# Substitutions in a minibinder against antibiotic biosynthesis monooxygenase

The target is an antibiotic biosynthesis monooxygenase from Microbacteriaceae.

Target sequence: MFLTIARYTISAGNERTVLELVSELEAASREEEGCISFDAYLKTGDAQQLVLLERYESAAAFETHRASPHFERLVLGRIVPLLAARTVESFTLPEV

Starting binder sequence: GKPPLTINKFIVSEDEAEEMLEIIRRLIRRFFRRVGEDDVEKEVDKIMDEVKKAIEAVRDNGPVEVVIIALGDELIILVRPKR

Predicted starting complex, target first:
Amino acid sequence: MFLTIARYTISAGNERTVLELVSELEAASREEEGCISFDAYLKTGDAQQLVLLERYESAAAFETHRASPHFERLVLGRIVPLLAARTVESFTLPEV
Amino acid sequence: GKPPLTINKFIVSEDEAEEMLEIIRRLIRRFFRRVGEDDVEKEVDKIMDEVKKAIEAVRDNGPVEVVIIALGDELIILVRPKR
């Protein structure tokens, strides 16, 4: 299993818009064949910090996610410009 | 190299809230002891207050999902309604 933890620091004033776009991203990503789960959370105590927990069958499935039309349209085209910071960390984990 | 990672997921229902919060408290205490925190109980109490507030903020119609991520020396607490 391939786990990705994405952290978005949302630029002030864009919280609602980013949450709506991330909800759309969740729906589209969950339809990917190799996506096991895709869940966004607001970090406790901080309305500007969004954490995405993404599980894929493989690193290749994650690469397919990054090459998808919805990733380009939503993540790169709309969400990233509304963020103050974005980090992504990935881990290869035993099957759970 | 990548920092060590653990992820624990808890479902906190109204009927089991006290028991689940105690399990969560013990997990958080173990984390702060491991990272060498000077005042473990103070930090545990602070985090548990935040967890309880976050659960109440989303608890309208059922159980709440609590995810605790320990990534190296960082603790990340995530809460949402159970799907």

However plausible they look, all structures and binding effects described here are computed predictions, not measurements.

## I76Y

Grafting I76Y onto the starting binder, the first parent sequence, is predicted to loosen its grip on the target greatly. I76, in the binder's third strand, only grazes target R7, yet with tyrosine there the complex cannot be modelled reliably. So light a contact does not explain the loss, though the larger, rigid ring may simply lack room. Isoleucine stays.

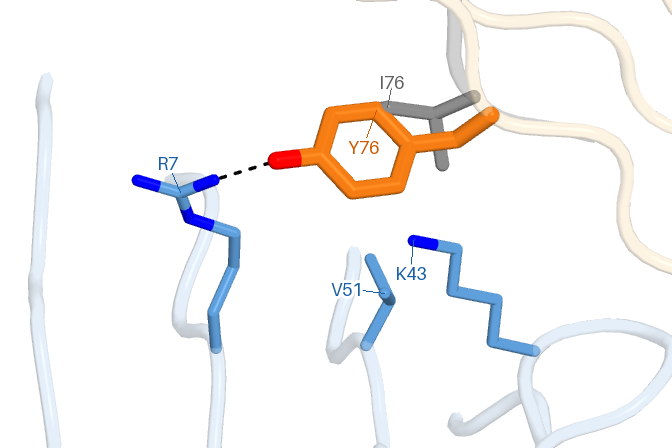
I76Y with target R7, K43 and V51, showing the old side chain in gray, the new one in orange and target residues in blue. Dashes in these pictures mark polar contacts in a single prediction; some don't hold up in repeat predictions, and the text doesn't count them.

## K2M

Incorporating K2M is not expected to alter affinity. K2, in a binder loop, skims target F91, whereas methionine rests against target F91 and L93, and binder L5 also reaches that leucine. A nonpolar side chain suits this patch, but contacts made by a chain end may be too mobile to add much. The substitution is not kept.

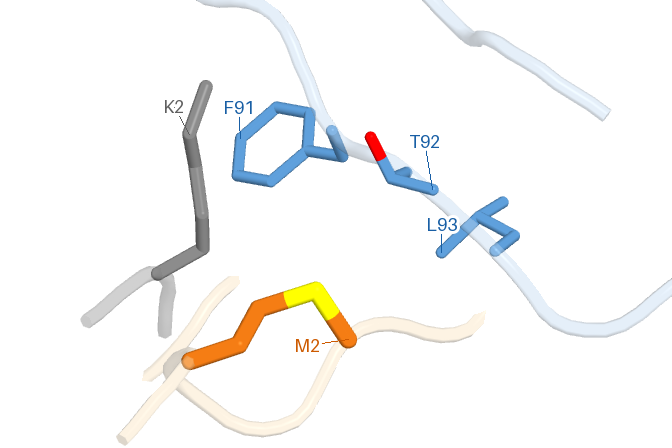
K2M with target F91, T92 and L93, the old binder laid onto the new pose.

## I77L

The I77L variant's predicted engagement with the target remains steady. In the binder's third strand, either residue lies against target T44 and hydrogen-bonds to it through the backbone. Those bonds evidently do not depend on where the side chain branches. The parent sequence keeps I77.

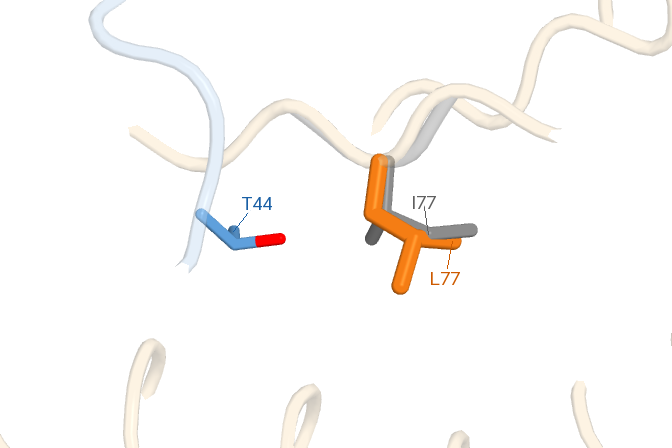
I77L beside target T44.

## D39E

Variant D39E, modelled against the target, shows no real change in affinity. Binder D39 sits in a loop with no lasting target contact, and glutamate, which carries the same charge on a longer arm, finds none either. Aspartate is retained.

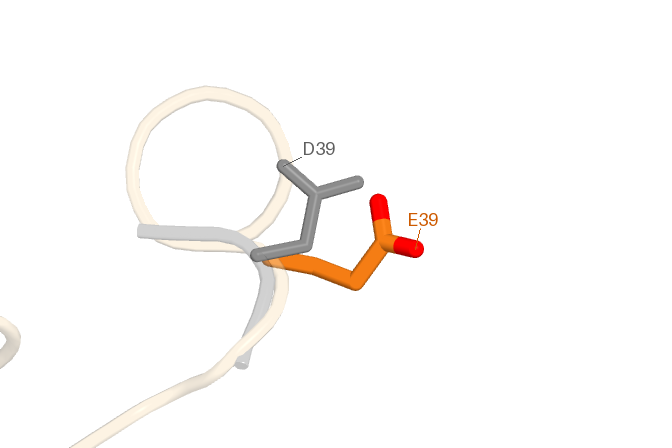
D39E, with no target residue close enough to draw.

## I69E

After I69E, the binder is predicted to show a large loss in affinity relative to the parent sequence. I69, in the binder's second strand, presses against target L53, and the glutamate variant has no dependable bound arrangement. Burying a carboxylate against leucine probably strips away its water without offering a polar partner. I69 stays.

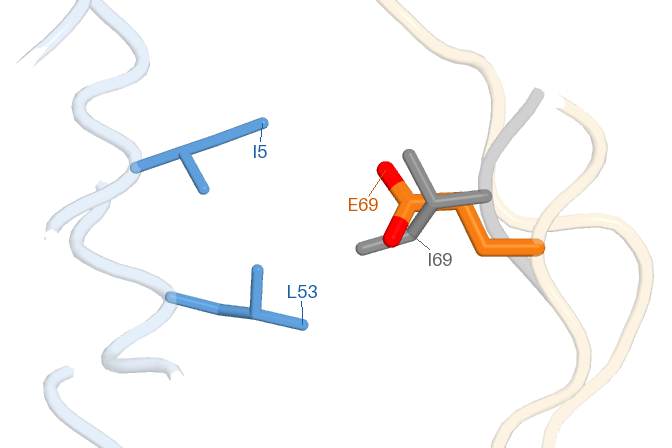
I69E with target I5 and L53.

## A54L

Grafting A54L onto the parent sequence greatly improves its predicted grip on the target. From the binder's second helix, alanine reaches only target T44, while leucine spans target L42 and T44. Nearby, binder V79 gives up its packing against target T44 and gains a backbone hydrogen bond with target L42.

The longer hydrophobic side chain seems to fill space that alanine leaves open, and may help the binder's third strand settle alongside the target's strand. A54L becomes part of the parent sequence.

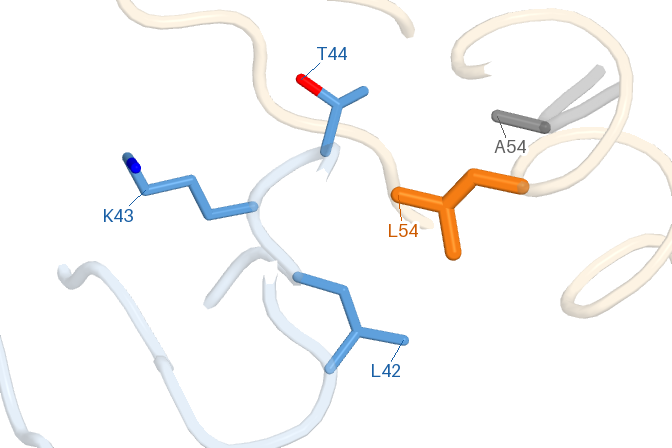
A54L with target L42, K43 and T44.

## D38P

Incorporating D38P is expected to leave affinity about where it is. Proline can stiffen a loop, but neither it nor the original aspartate holds a contact with the target from this binder loop. The parent sequence still carries A54L alone.

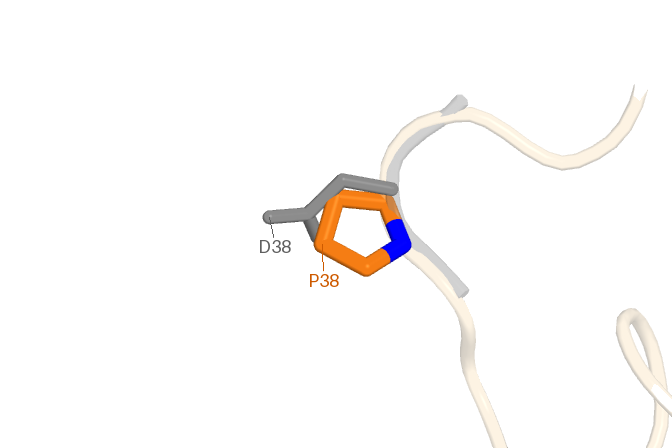
D38P, with no target residue near enough to show.

## I77P

The I77P variant's engagement with the target is predicted to hold steady. Proline has no amide hydrogen to donate, which fits the loss of a hydrogen bond from the binder's backbone to target T44. The bond between the two backbones and the packing against that threonine survive, and apparently suffice. The substitution is not adopted.

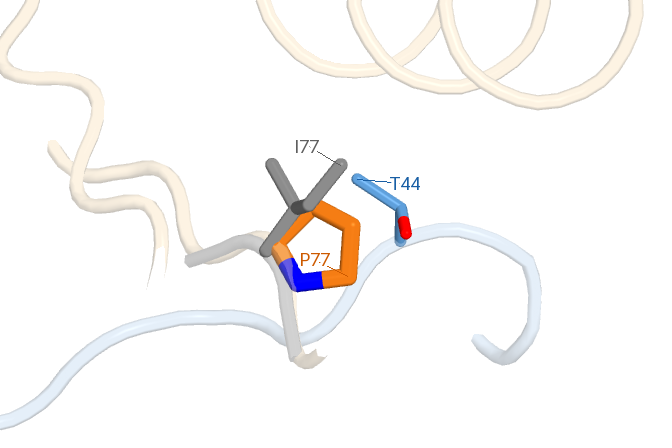
I77P beside target T44.

## V79A

Variant V79A, modelled against the target, shows a gain in affinity. This residue in the binder's third strand keeps its backbone hydrogen bond with target L42, and the new contacts arise elsewhere: binder E50 meets target T44, binder L54 reaches target K43, and binder V58 meets target L42. Binder I77 loses a hydrogen bond to target T44, though their backbones stay paired.

Trimming the side chain plausibly lets the binder's helix lie closer to the target. The parent sequence is now A54L+V79A.

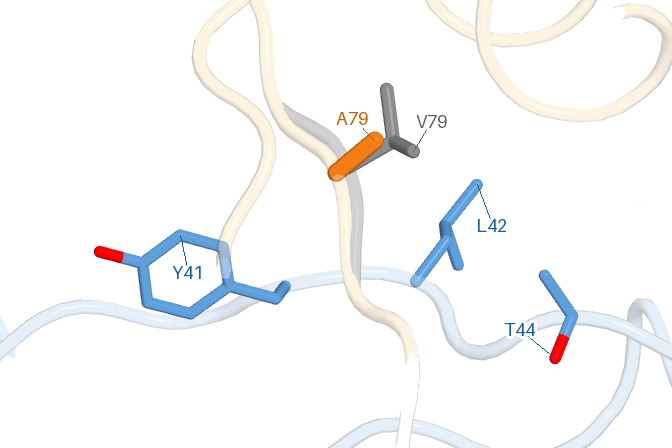
V79A with target Y41, L42 and T44.

## L54S

After L54S, the binder shows a steep loss in computed affinity relative to the parent sequence. Leucine covers target L42, K43 and T44, of which serine retains only T44. Binder V58, I76 and L78 also lose their respective contacts with target L42, K43 and L53. A small polar residue appears unable to support the surrounding interface, so L54 stays.

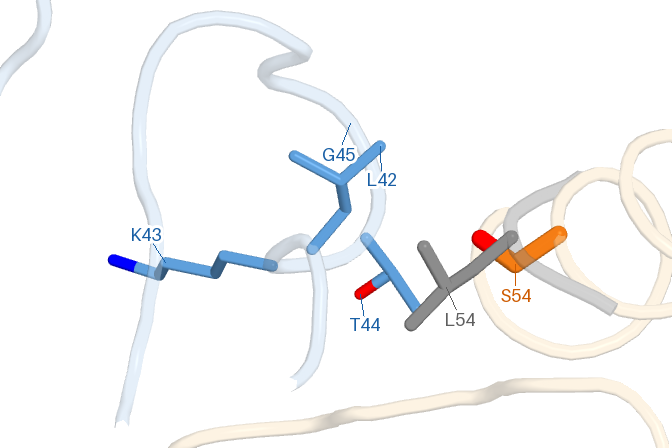
L54S with target L42, K43, T44 and G45.

## L54H

Grafting L54H onto the parent sequence sharply loosens its modelled grip on the target. Histidine reaches target K43 and T44 but misses L42. That target leucine also loses its contact with binder V58 and its backbone hydrogen bond with binder A79, while binder E50 leaves target T44.

Alanine, serine and histidine all miss target L42 and all fare far worse than leucine, suggesting that this position needs a hydrophobic fit as well as size. L54 is retained.

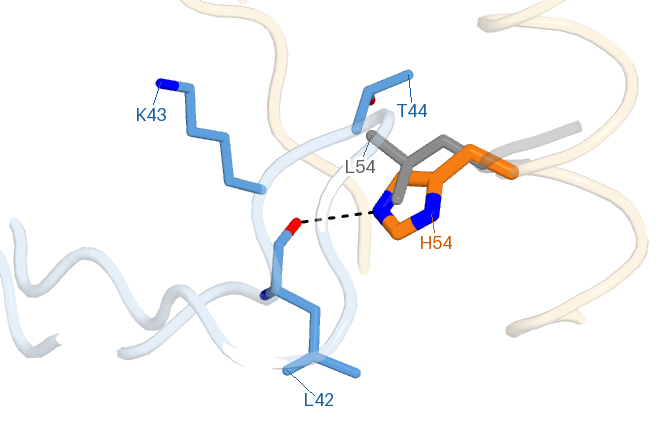
L54H with target L42, K43 and T44.

## I77P on A54L+V79A

Incorporating I77P into the current parent sequence is not predicted to alter affinity. This time proline loses both the backbone pairing and the packing with target T44, and merely brushes target L42 and K43. Binder E50 parts from target T44 and binder L78 from target L53, while binder A57 gains contact with target G45. The contacts do not explain why these losses cost so little. I77 stays.

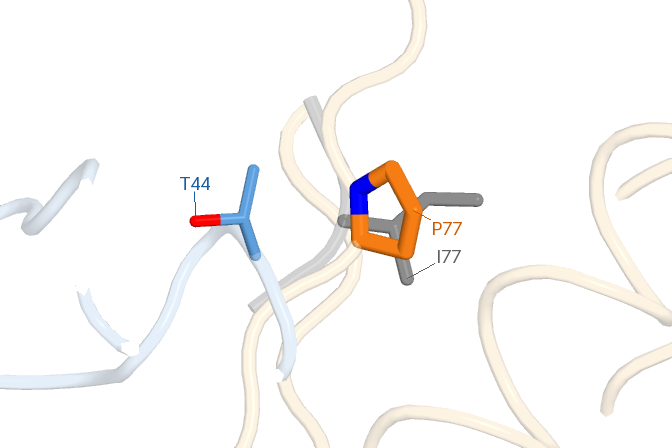
I77P with target T44.

## V44A

The V44A variant's computed engagement with the target remains much the same. Binder V44 belongs to the second helix, but neither valine nor alanine makes a persistent target contact there, so shortening the side chain takes nothing directly from the interface. The variant is set aside.

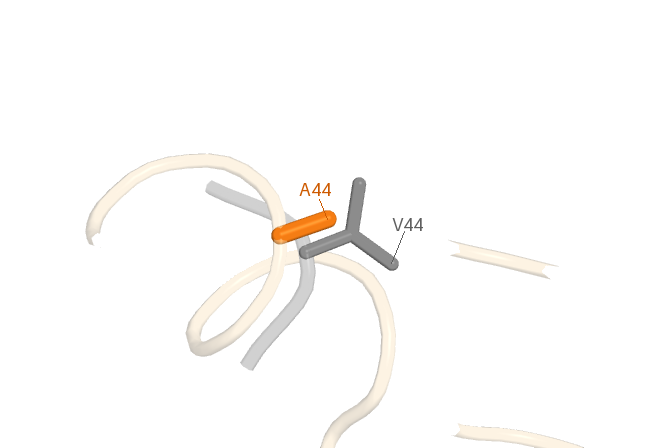
V44A, with no target residue within drawing range.

## D38P on A54L+V79A

Variant D38P, built on the current parent sequence, shows no appreciable change in predicted affinity. As before, this binder loop position has no stable contact with the target as either aspartate or proline. D38 is kept.

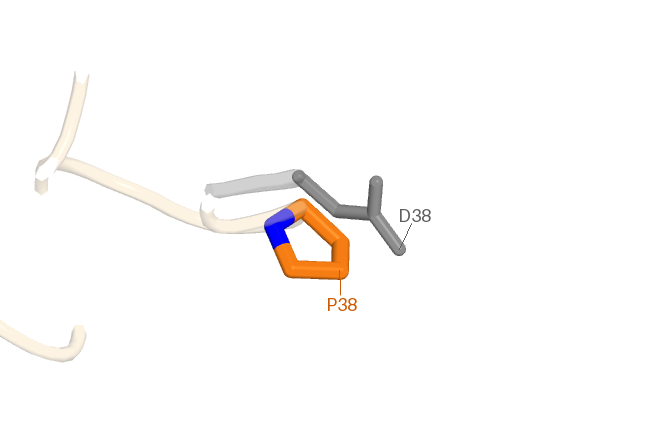
D38P, with no target residue close enough to appear.

## G1S

After G1S, the binder is expected to match the parent sequence in affinity. Serine adds a hydroxyl at the binder's amino terminus but, like glycine, finds no regular partner on the target. The substitution is not carried forward.

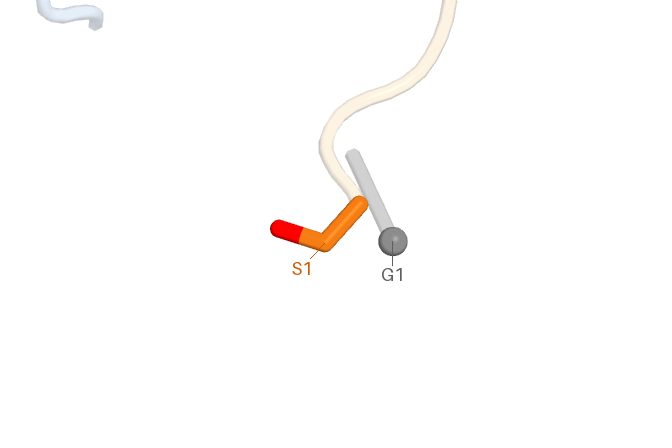
G1S, with no target residue near enough to draw.

## I68V

Grafting I68V onto the parent sequence leaves its predicted grip essentially unchanged. In the binder's second strand, V67 contacts target Y41 and I69 contacts target L53, but neither isoleucine nor valine between them engages the target. Side chains alternate faces along a strand, so position 68 probably points away. I68 stays.

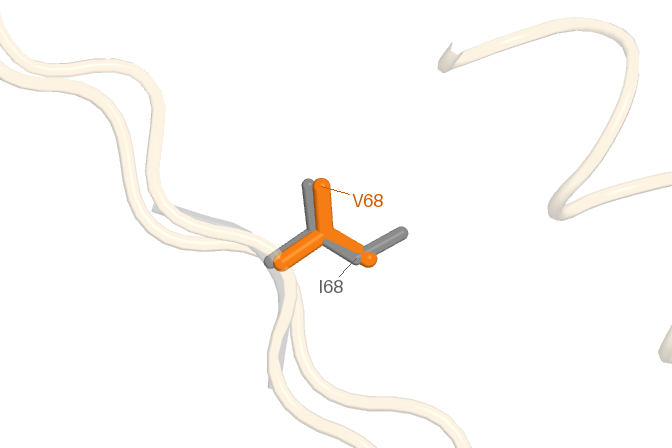
I68V, with no target residue close enough to show.

## K2N

Incorporating K2N is predicted to make little difference to affinity. In the current parent sequence, binder K2 only brushes target S90, and asparagine makes similarly faint contact with target F91 and T92. Together with K2M, this suggests that the position contributes little whether charged, polar or hydrophobic. Lysine is retained.

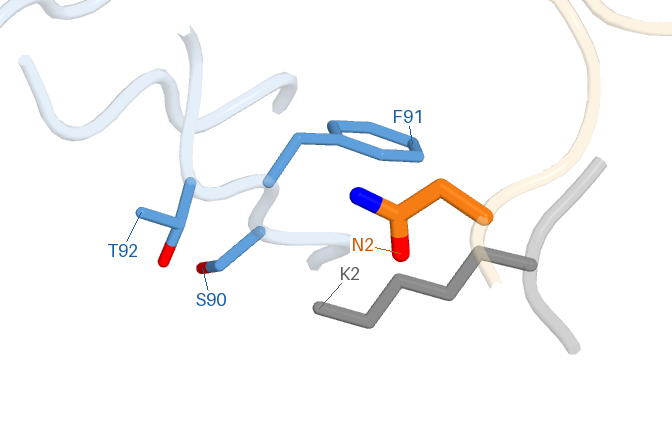
K2N with target S90, F91 and T92.

## A79F

The A79F variant's engagement with the target is predicted to fade. Phenylalanine preserves the backbone hydrogen bond with target L42 and adds packing against target L42, K43 and T44, and binder I77 regains its lost hydrogen bond to that threonine. However, binder L54 loses target L42 and K43, and binder E50 loses target T44.

The ring seems to make its contacts at the expense of the binder's helix. Since alanine also outperforms valine, leaving room appears to matter more here than adding surface. A79 stays.

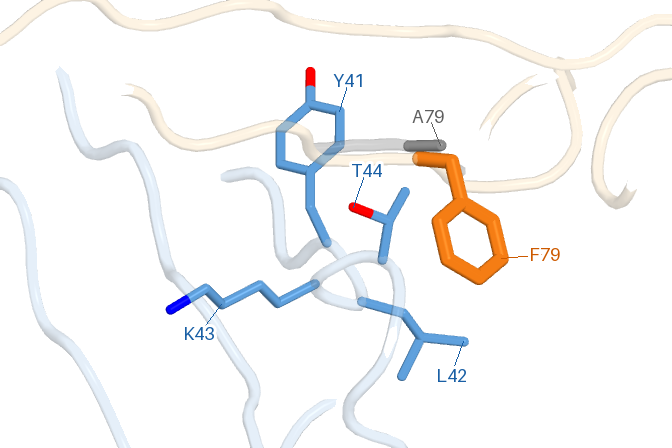
A79F with target Y41, L42, K43 and T44.

## L78Q

Variant L78Q, modelled against the target, shows a large loss in affinity. From the binder's third strand, L78 nestles among target Y41, K43, V51 and L53, and with glutamine no trustworthy placement of the binder emerges. A polar amide probably cannot satisfy its hydrogen bonds in this mostly nonpolar site. Leucine is kept.

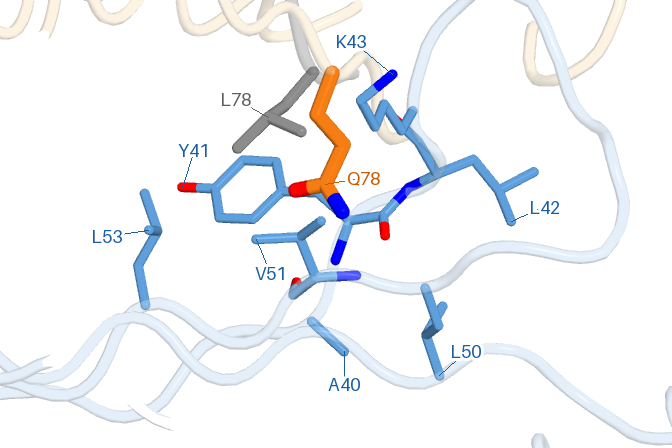
L78Q laid onto the earlier design's pose, with target A40, Y41, L42, K43, L50, V51 and L53.

## A54L+V79A and what the target wants

The best design overall is A54L+V79A, which has a confidently modelled interface and is predicted to bind far better than the starting binder.

Final binder sequence: GKPPLTINKFIVSEDEAEEMLEIIRRLIRRFFRRVGEDDVEKEVDKIMDEVKKLIEAVRDNGPVEVVIIALGDELIILARPKR

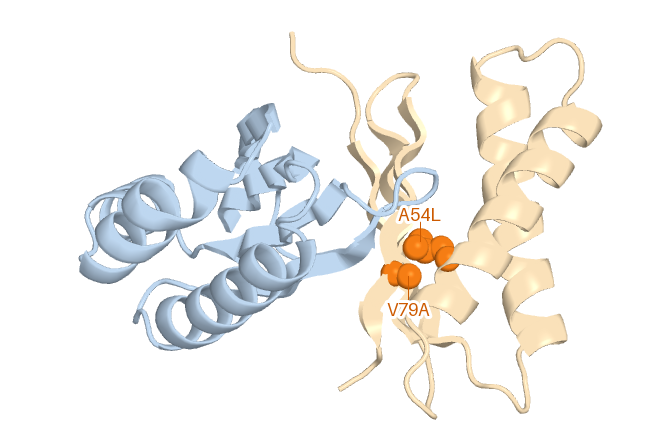
The final complex, with the target in pale blue, the binder in pale orange and the side chains of A54L+V79A as orange spheres.

The predictions favor a binder that lays hydrophobic side chains on the target's sheet and pairs its backbone with target L42 and T44. Binder I69 and L78 supply aliphatic packing around target L53, and I76, which lies against target R7 and K43 in the final design, is better left as isoleucine than enlarged to tyrosine. In the binder's helix, position 54 favors leucine, which is nonpolar and long enough to reach target L42. Beside it, position 79 favors alanine, apparently because it keeps the backbone hydrogen bond while leaving the helix room.

Around these positions, binder L5 and L71 contact target F91, and binder E65 and V67 contact target Y41. Salt bridges join binder E74 to target R7 and binder R80 to target E26 and D39, while binder R80 and R83 sit near the like charge of target R30. No variant tests these residues, so their importance is unknown.

The substitutions tried at binder positions 1, 2, 38, 39, 44, 68 and 77 make little predicted difference. What the predictions advise against is a negative charge at binder position 69, a polar side chain at 78, a small or polar one at 54, and extra bulk at 76 or 79.